# Mutations in a minibinder against a phage terminase small subunit

The target is a P27 family phage terminase small subunit from Lactiplantibacillus.

Target sequence: MTIKGNEISQTPPKYLKATGRSMWTRLMPLIGGQLEESDRALVESYCFNYQLMREAYEDIKQNGIQYALYKIVMTPRGDIIDPNHFEGYKSNPATKTLSDATAKLNMLGQQLGLSPQSRAELAKLPKASDKEQSMAELLNGGDSIDF

The site comprises a loop and helix near the target's N-terminus, both bearing basic side chains, an arginine further along the chain, and the C-terminal tail. The 91-residue binder meets it mainly through four β-strands.

Starting binder: MTLKKIKKKAKKLAKKGVKKGKKQLKENGDDHVMVKKNFTVDNYSVELYVFVDEDDDDPDKVDEDQVYFDSDSEDVGDGDSDIVIRITPLN

Predicted structure:
Amino acid sequence: MTIKGNEISQTPPKYLKATGRSMWTRLMPLIGGQLEESDRALVESYCFNYQLMREAYEDIKQNGIQYALYKIVMTPRGDIIDPNHFEGYKSNPATKTLSDATAKLNMLGQQLGLSPQSRAELAKLPKASDKEQSMAELLNGGDSIDF
Amino acid sequence: MTLKKIKKKAKKLAKKGVKKGKKQLKENGDDHVMVKKNFTVDNYSVELYVFVDEDDDDPDKVDEDQVYFDSDSEDVGDGDSDIVIRITPLN
């Protein structure tokens, strides 16, 4: 049951970073009209897991999915035999974070109607009303445009 | 107009959005505010979102240079950005 006072807020929670806030702004025009404030936790969880996925992806991009372990091999007296002895690989913890976040996104996306089947249904939902202005107005006078 | 020029204009508009957001925050008694503006230029749709919260001790201290661009050509920005700009090519 939806009443006017129970409409879900369009403003994302402050704890989300830019990637999570961006996902919130993508979702709300598509599905926000079908949601109530009581559903907010699902949307927050979705956006937070999207944020985690993006953070984990960036970590993997920079550091790889594993890193080589090296040690210094010495004699018992401390003479260095091999300063860069390869010992194997250690998995990057971000790979598990990415996997877990992706699984949560699939689960929450189904609950929010974001699966491939639900994507066709989402394309039929009314979008939030937006005010548009041409860039010509911005270029011609720019500074006078108010929000 | 080049994408770089569009981004520069959008950042300029975002600075006006920061002022509006800070005013709304104080007037409404909210703990955080989102200001939204959409516009088109050439073959691009531009969505601008500015976030302002009460934890900002100085209303003029939002870092207007920290912008997260959510677009195909520049998908990475500062993760703590209070400004999100989405630029989408129109077909």

All structures and mutational effects described here come from computational prediction, and none is measured. Each mutant is built on and compared with the template, the best design so far. Mutated residues always belong to the binder.

## Mutant 1

Changing tyrosine 49 to leucine, in strand 2, makes predicted affinity fall sharply. The tyrosine rests against target Thr25, whereas the mutant cannot be placed reliably on the target. The broad ring may supply packing that leucine cannot.

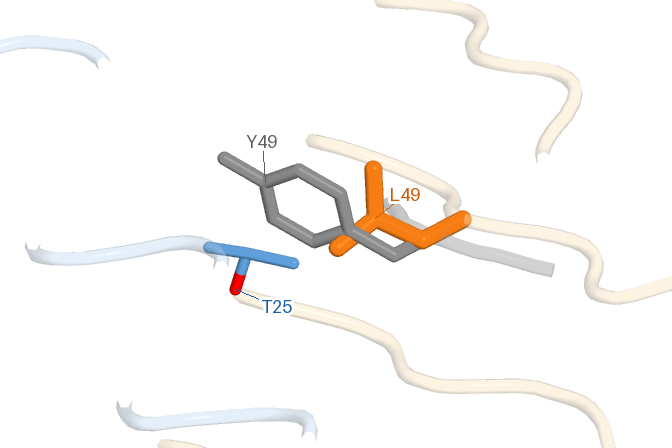
Tyrosine 49 (gray) to leucine (orange), with target Thr25 (blue). The close-ups each come from a single predicted structure, whose polar contacts are dashed; some don't hold up in repeat predictions, and the text doesn't count them.

## Mutant 2

Threonine 40 to valine, in strand 1, leaves predicted affinity about level. Neither side chain makes a lasting contact, although the binder shifts and its Met34 reaches target Pro12. The template is kept.

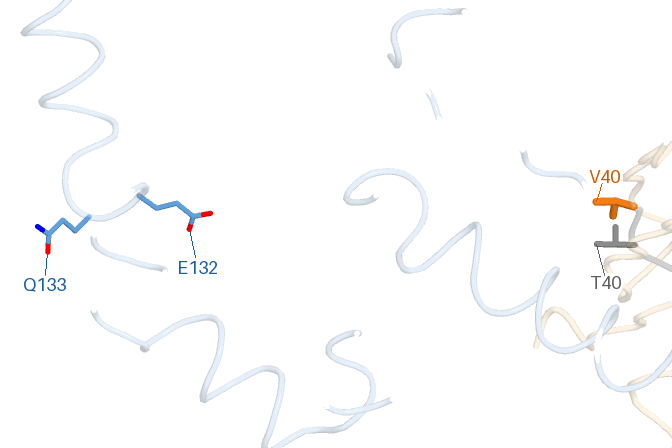
Threonine 40 to valine, with target Glu132 and Gln133.

## Mutant 3

With valine 84 to isoleucine, in strand 4, predicted affinity rises, and this mutant becomes the template. Valine touches only target Ser22, while the longer isoleucine also reaches Ala18 and Arg21, probably filling space against the helix. Elsewhere, binder Lys36 meets target Asp146, and binder Lys36 and Lys37 gain hydrogen bonds to the backbone of target Phe147.

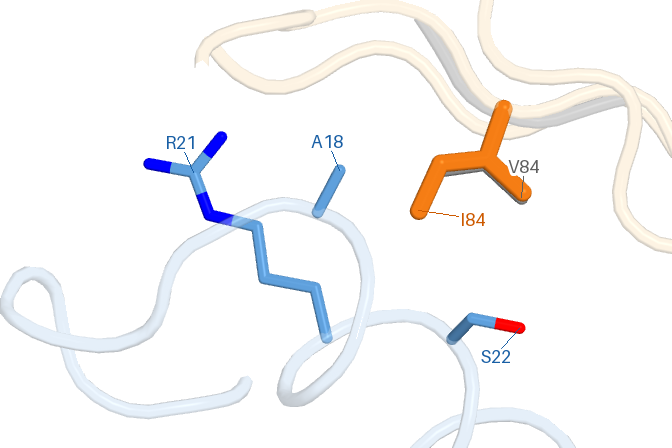
Valine 84 to isoleucine, with the old binder overlaid on the new pose beside target Ala18, Arg21 and Ser22.

## Mutant 4

The predicted effect of aspartate 82 to asparagine, in a loop, is neutral. Its salt bridge to target Arg21 dwindles to a glancing contact, but binder Asp53 pairs with that arginine, perhaps compensating. The aspartate stays.

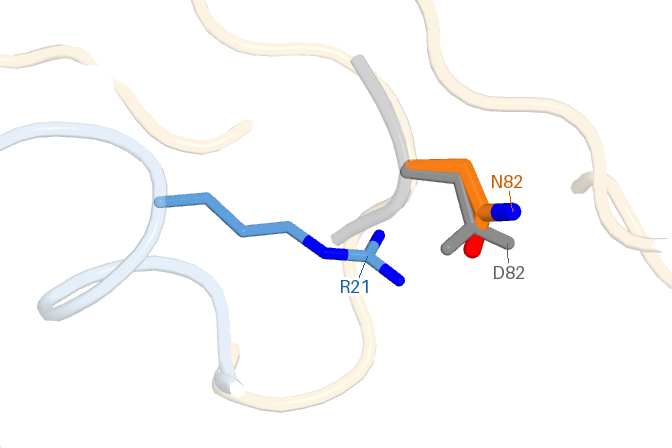
Aspartate 82 to asparagine, with target Arg21.

## Mutant 5

Histidine 32 to phenylalanine, in strand 1, is expected to give a stronger binder and joins the template. Histidine's hydrogen bond to the backbone of target Pro12 is lost, but phenylalanine keeps contact with target Lys14 and adds Thr11 and Arg21. Covering their nonpolar portions seems to outweigh the bond.

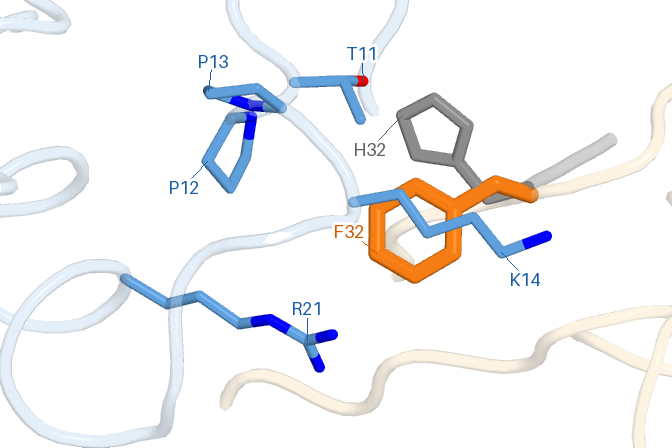
Histidine 32 to phenylalanine, with target Thr11, Pro12, Lys14 and Arg21.

## Mutant 6

On the new template, aspartate 82 to asparagine again leaves predicted affinity essentially unchanged and is not kept. A hydrogen bond replaces the salt bridge to target Arg21, suggesting that this position needs no charge.

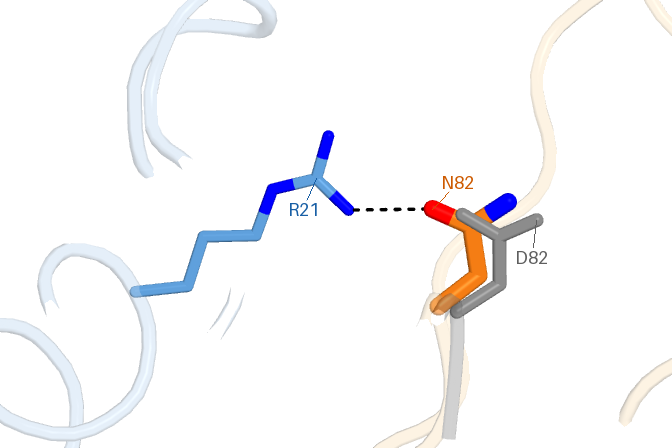
Aspartate 82 to asparagine, with target Arg21.

## Mutant 7

Lysine 36 to arginine, leucine 48 to alanine and tyrosine 49 to valine together have a negative predicted effect. In strand 1, residue 36 gives up backbone pairing with target Ile145 and Phe147 and bonds to the backbone of target Thr25. In strand 2, alanine loses target Phe147 and valine only grazes target Thr25. Any of these losses could contribute.

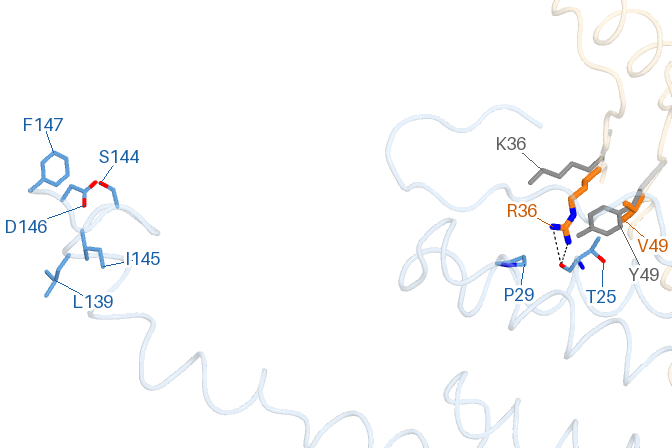
Lysine 36 to arginine and tyrosine 49 to valine, with target Thr25 and Ser144 through Phe147.

## Mutant 8

Combining phenylalanine 32 to glutamine, valine 50 to isoleucine and tyrosine 68 to isoleucine makes predicted affinity fall steeply, with no dependable binding mode. In the template, binder Phe32 covers the target's N-terminal loop, and binder Tyr68, in strand 3, lies on target Ala18, Thr19 and Ser22 while hydrogen-bonding to Arg54. Binder Val50 has no stable contact, so the missing rings are the likelier cause.

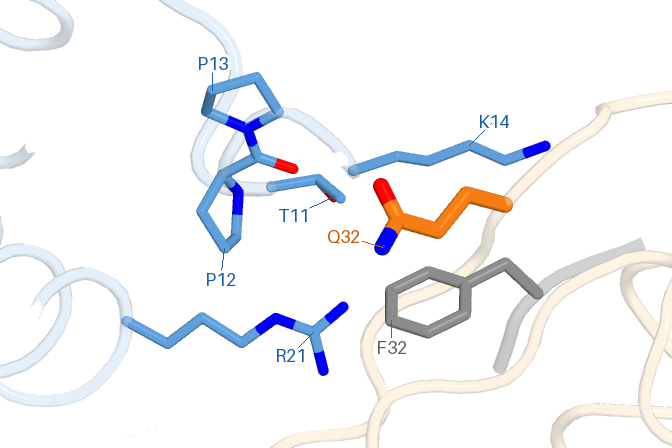
Phenylalanine 32 to glutamine, with target Thr11, Lys14 and Arg21.

## Mutant 9

The mutant carrying leucine 13 to isoleucine, phenylalanine 32 to tyrosine and phenylalanine 51 to methionine is expected to be a weaker binder. Residue 13, in the helix, still just brushes target Phe147, and residue 51, in strand 2, still meets target Pro12 and Arg21. Residue 32 loses target Arg21, and binder Asp53 stops packing against target Lys14. Poorer aromatic packing is plausible, but no mutation is isolated.

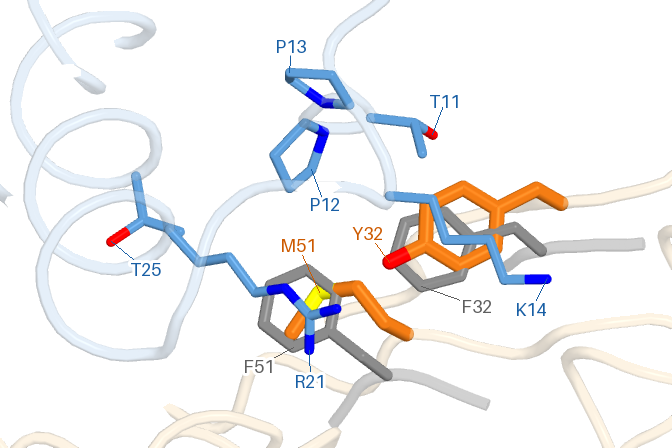
Phenylalanine 32 to tyrosine and phenylalanine 51 to methionine, with target Thr11, Pro12, Lys14 and Arg21.

## Mutant 10

For phenylalanine 32 to histidine, lysine 36 to isoleucine and isoleucine 84 to leucine, the predicted effect is strongly negative. Histidine regains the bond to target Pro12 but loses Thr11 and Arg21. Residue 36 leaves the target's tail, and residue 84 retains only target Ser22. The earlier gains appear to be undone together.

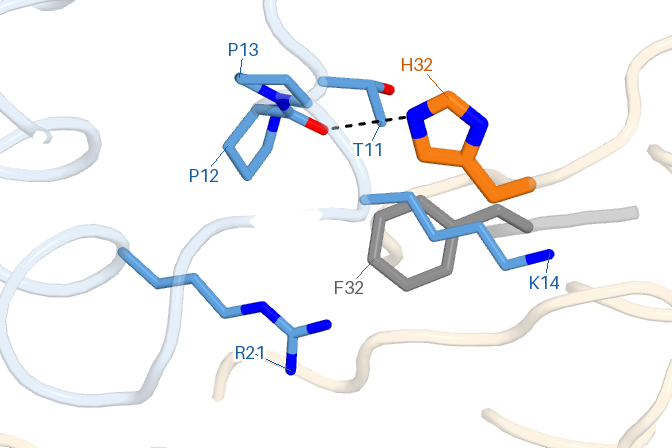
Phenylalanine 32 to histidine, with target Thr11, Pro12, Lys14 and Arg21.

## Mutant 11

Glutamate 74 to aspartate, in a loop, hardly moves predicted affinity. Neither residue engages the target consistently, and binder Lys36 loses its packing against target Asp146 at no evident cost. The template stands.

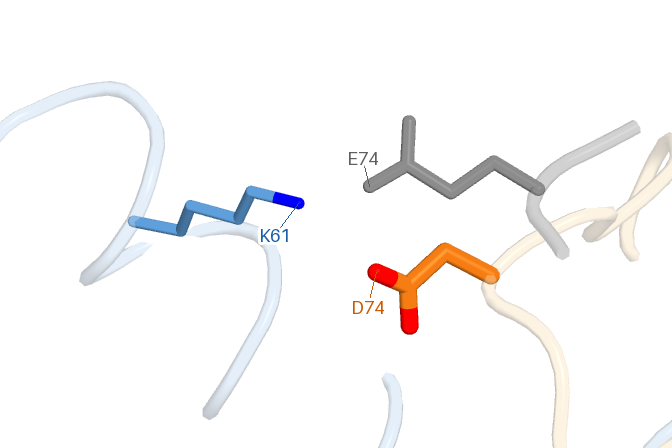
Glutamate 74 to aspartate, with target Lys61.

## Mutant 12

With tyrosine 49 to asparagine, predicted affinity falls. Asparagine still touches target Thr25, presumably over less surface than the ring. Binder Lys20, Gln24 and Lys36 also lose their packing against target Phe147, Ile145 and Ser144, respectively.

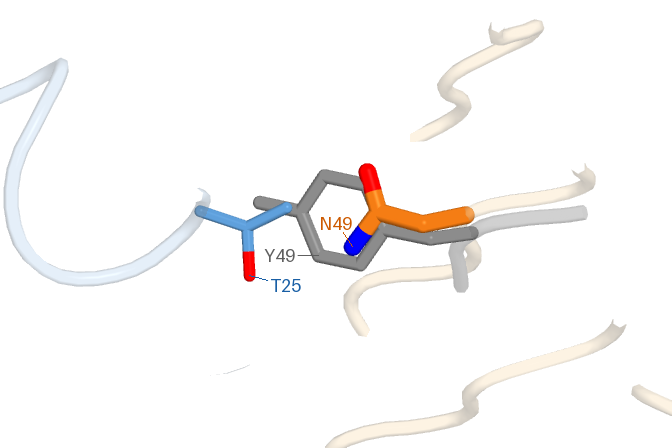
Tyrosine 49 to asparagine, with target Thr25.

## Mutant 13

Glycine 17 to alanine, in the helix, has a negligible predicted effect and is not retained. Its faint contact with target Phe147 disappears, as does the packing of binder Lys20 against that residue and of binder Gln24 and Val35 against target Ile145. These contacts therefore seem minor, and unlikely by themselves to explain mutants 7, 10 and 12.

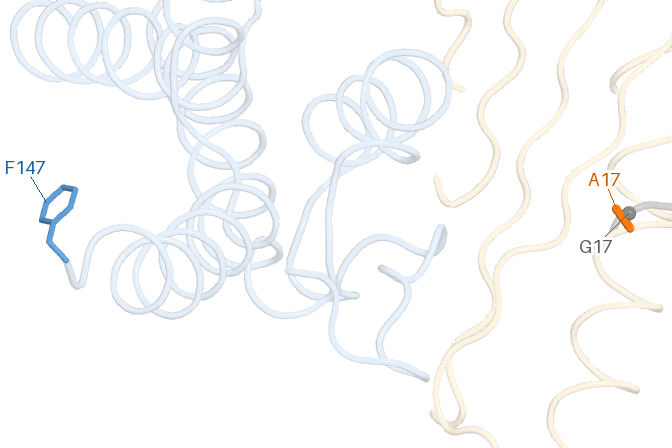
Glycine 17 to alanine, with target Phe147.

## Mutant 14

Threonine 2 to serine, leucine 48 to isoleucine and aspartate 70 to glutamate have a positive predicted effect, and all three enter the template. Residue 2 stays off the interface, and residue 48 remains against target Phe147. In strand 3, residue 70 keeps its hydrogen bond to target Ser22 but loses its salt bridge to Arg26. Binder Lys36 gains a salt bridge to target Asp146, while binder Tyr68 leaves target Ser22. These mixed changes do not clearly explain the gain.

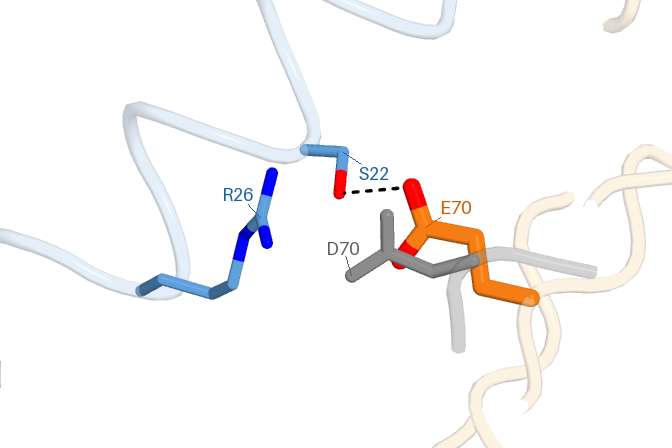
Aspartate 70 to glutamate, with target Ser22 and Arg26.

## Mutant 15

Lysine 20 to alanine, in the helix, is expected to bind about as well as the template, which is kept. Its contact with target Phe147 nearly vanishes, while binder Met34 gains a backbone hydrogen bond with target Ile145. The lysine appears dispensable.

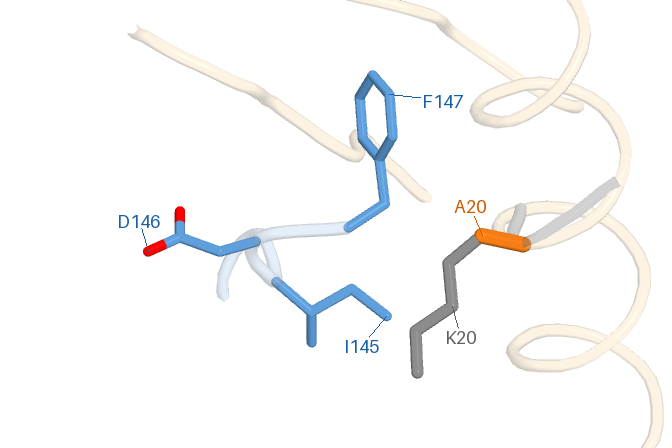
Lysine 20 to alanine, with target Ile145, Asp146 and Phe147.

## Mutant 16

Arginine 86 to glutamate, in strand 4, is expected to give a much weaker binder. The arginine hydrogen-bonds to target Ser22 and Thr25 and lies against target Arg26 despite their shared charge. Glutamate keeps only the Thr25 bond, and binder Asp75 loses its salt bridge to target Arg54. Arginine's reach and hydrogen-bond donors apparently matter more than the repulsion.

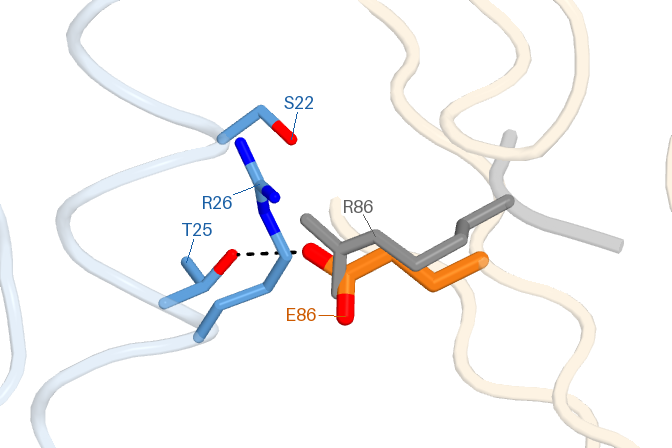
Arginine 86 to glutamate, with target Ser22, Thr25 and Arg26.

## Mutant 17

Changing aspartate 80 to glutamine, in a loop, makes predicted affinity fall. A salt bridge to target Lys17 gives way to simple packing, suggesting that the negative charge is useful here.

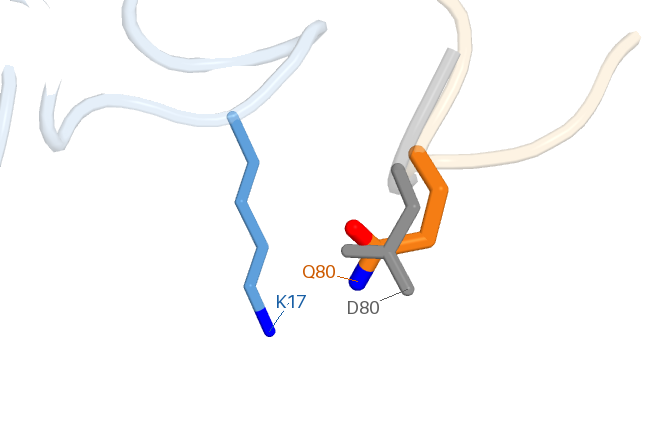
Aspartate 80 to glutamine, with target Lys17.

## Mutant 18

The predicted effect of tyrosine 49 to glutamine is negative. Glutamine still touches target Thr25 and adds a hydrogen bond to it, but binder Ile84 loses target Arg21. The new bond seems a poor substitute for the ring.

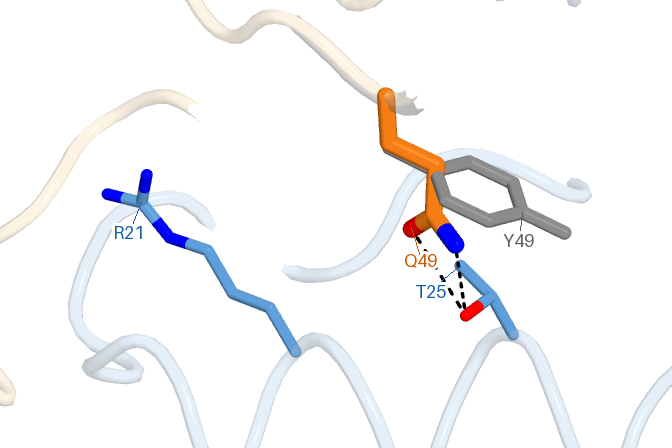
Tyrosine 49 to glutamine, with target Arg21 and Thr25.

## Mutant 19

With phenylalanine 32 to glutamine, isoleucine 83 to phenylalanine and arginine 86 to glutamate, predicted affinity falls greatly, and no credible complex emerges. Binder Ile83, in strand 4, has no persistent target contact, whereas the other two positions grip the target's loop and helix. The mutation at position 86 is very costly alone, and removing the ring may compound it.

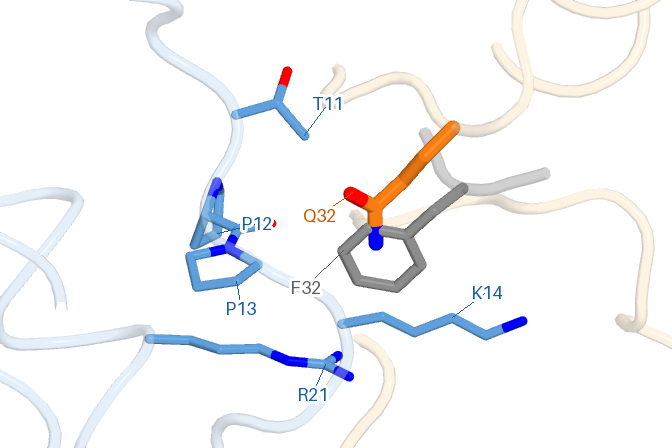
Phenylalanine 32 to glutamine, with target Thr11, Lys14 and Arg21.

## What the predictions favor

Mutant 14 is the best design and is expected to be a much stronger binder than the starting sequence. It carries its own three mutations and those of mutants 3 and 5.

Final binder: MSLKKIKKKAKKLAKKGVKKGKKQLKENGDDFVMVKKNFTVDNYSVEIYVFVDEDDDDPDKVDEDQVYFESDSEDVGDGDSDIIIRITPLN

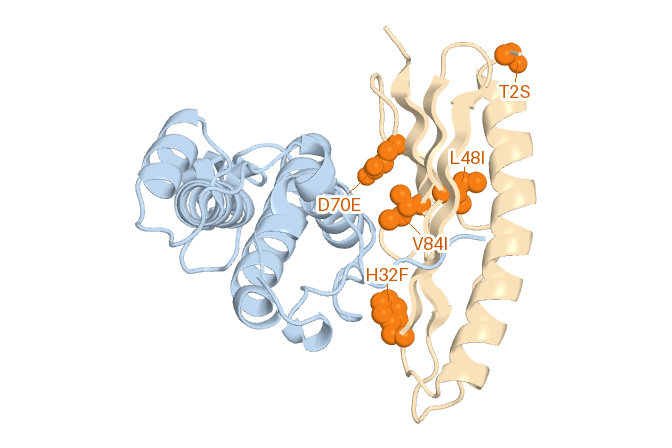
The final complex, with the target pale blue, the binder pale orange and side chains that differ from the start as orange spheres.

The predictions favor large side chains on the binder's strands, laid against the target's N-terminal loop and helix. The clearest preferences are phenylalanine at 32 over target Thr11, Lys14 and Arg21, tyrosine at 49 on target Thr25, isoleucine at 84 across target Ala18, Arg21 and Ser22, and arginine at 86 bonded to target Ser22 and Thr25. An acidic residue is favored at 80, opposite target Lys17, while the charge at 82 appears optional.

Combined mutants give less direct support for the rings of binder Phe51 and Tyr68, and for holding the target's tail with lysine at 36 and a bulky aliphatic residue at 48. The predictions argue against replacing the interface rings with smaller aliphatic or polar groups, neutralizing position 80, or making position 86 acidic merely because the target nearby is basic.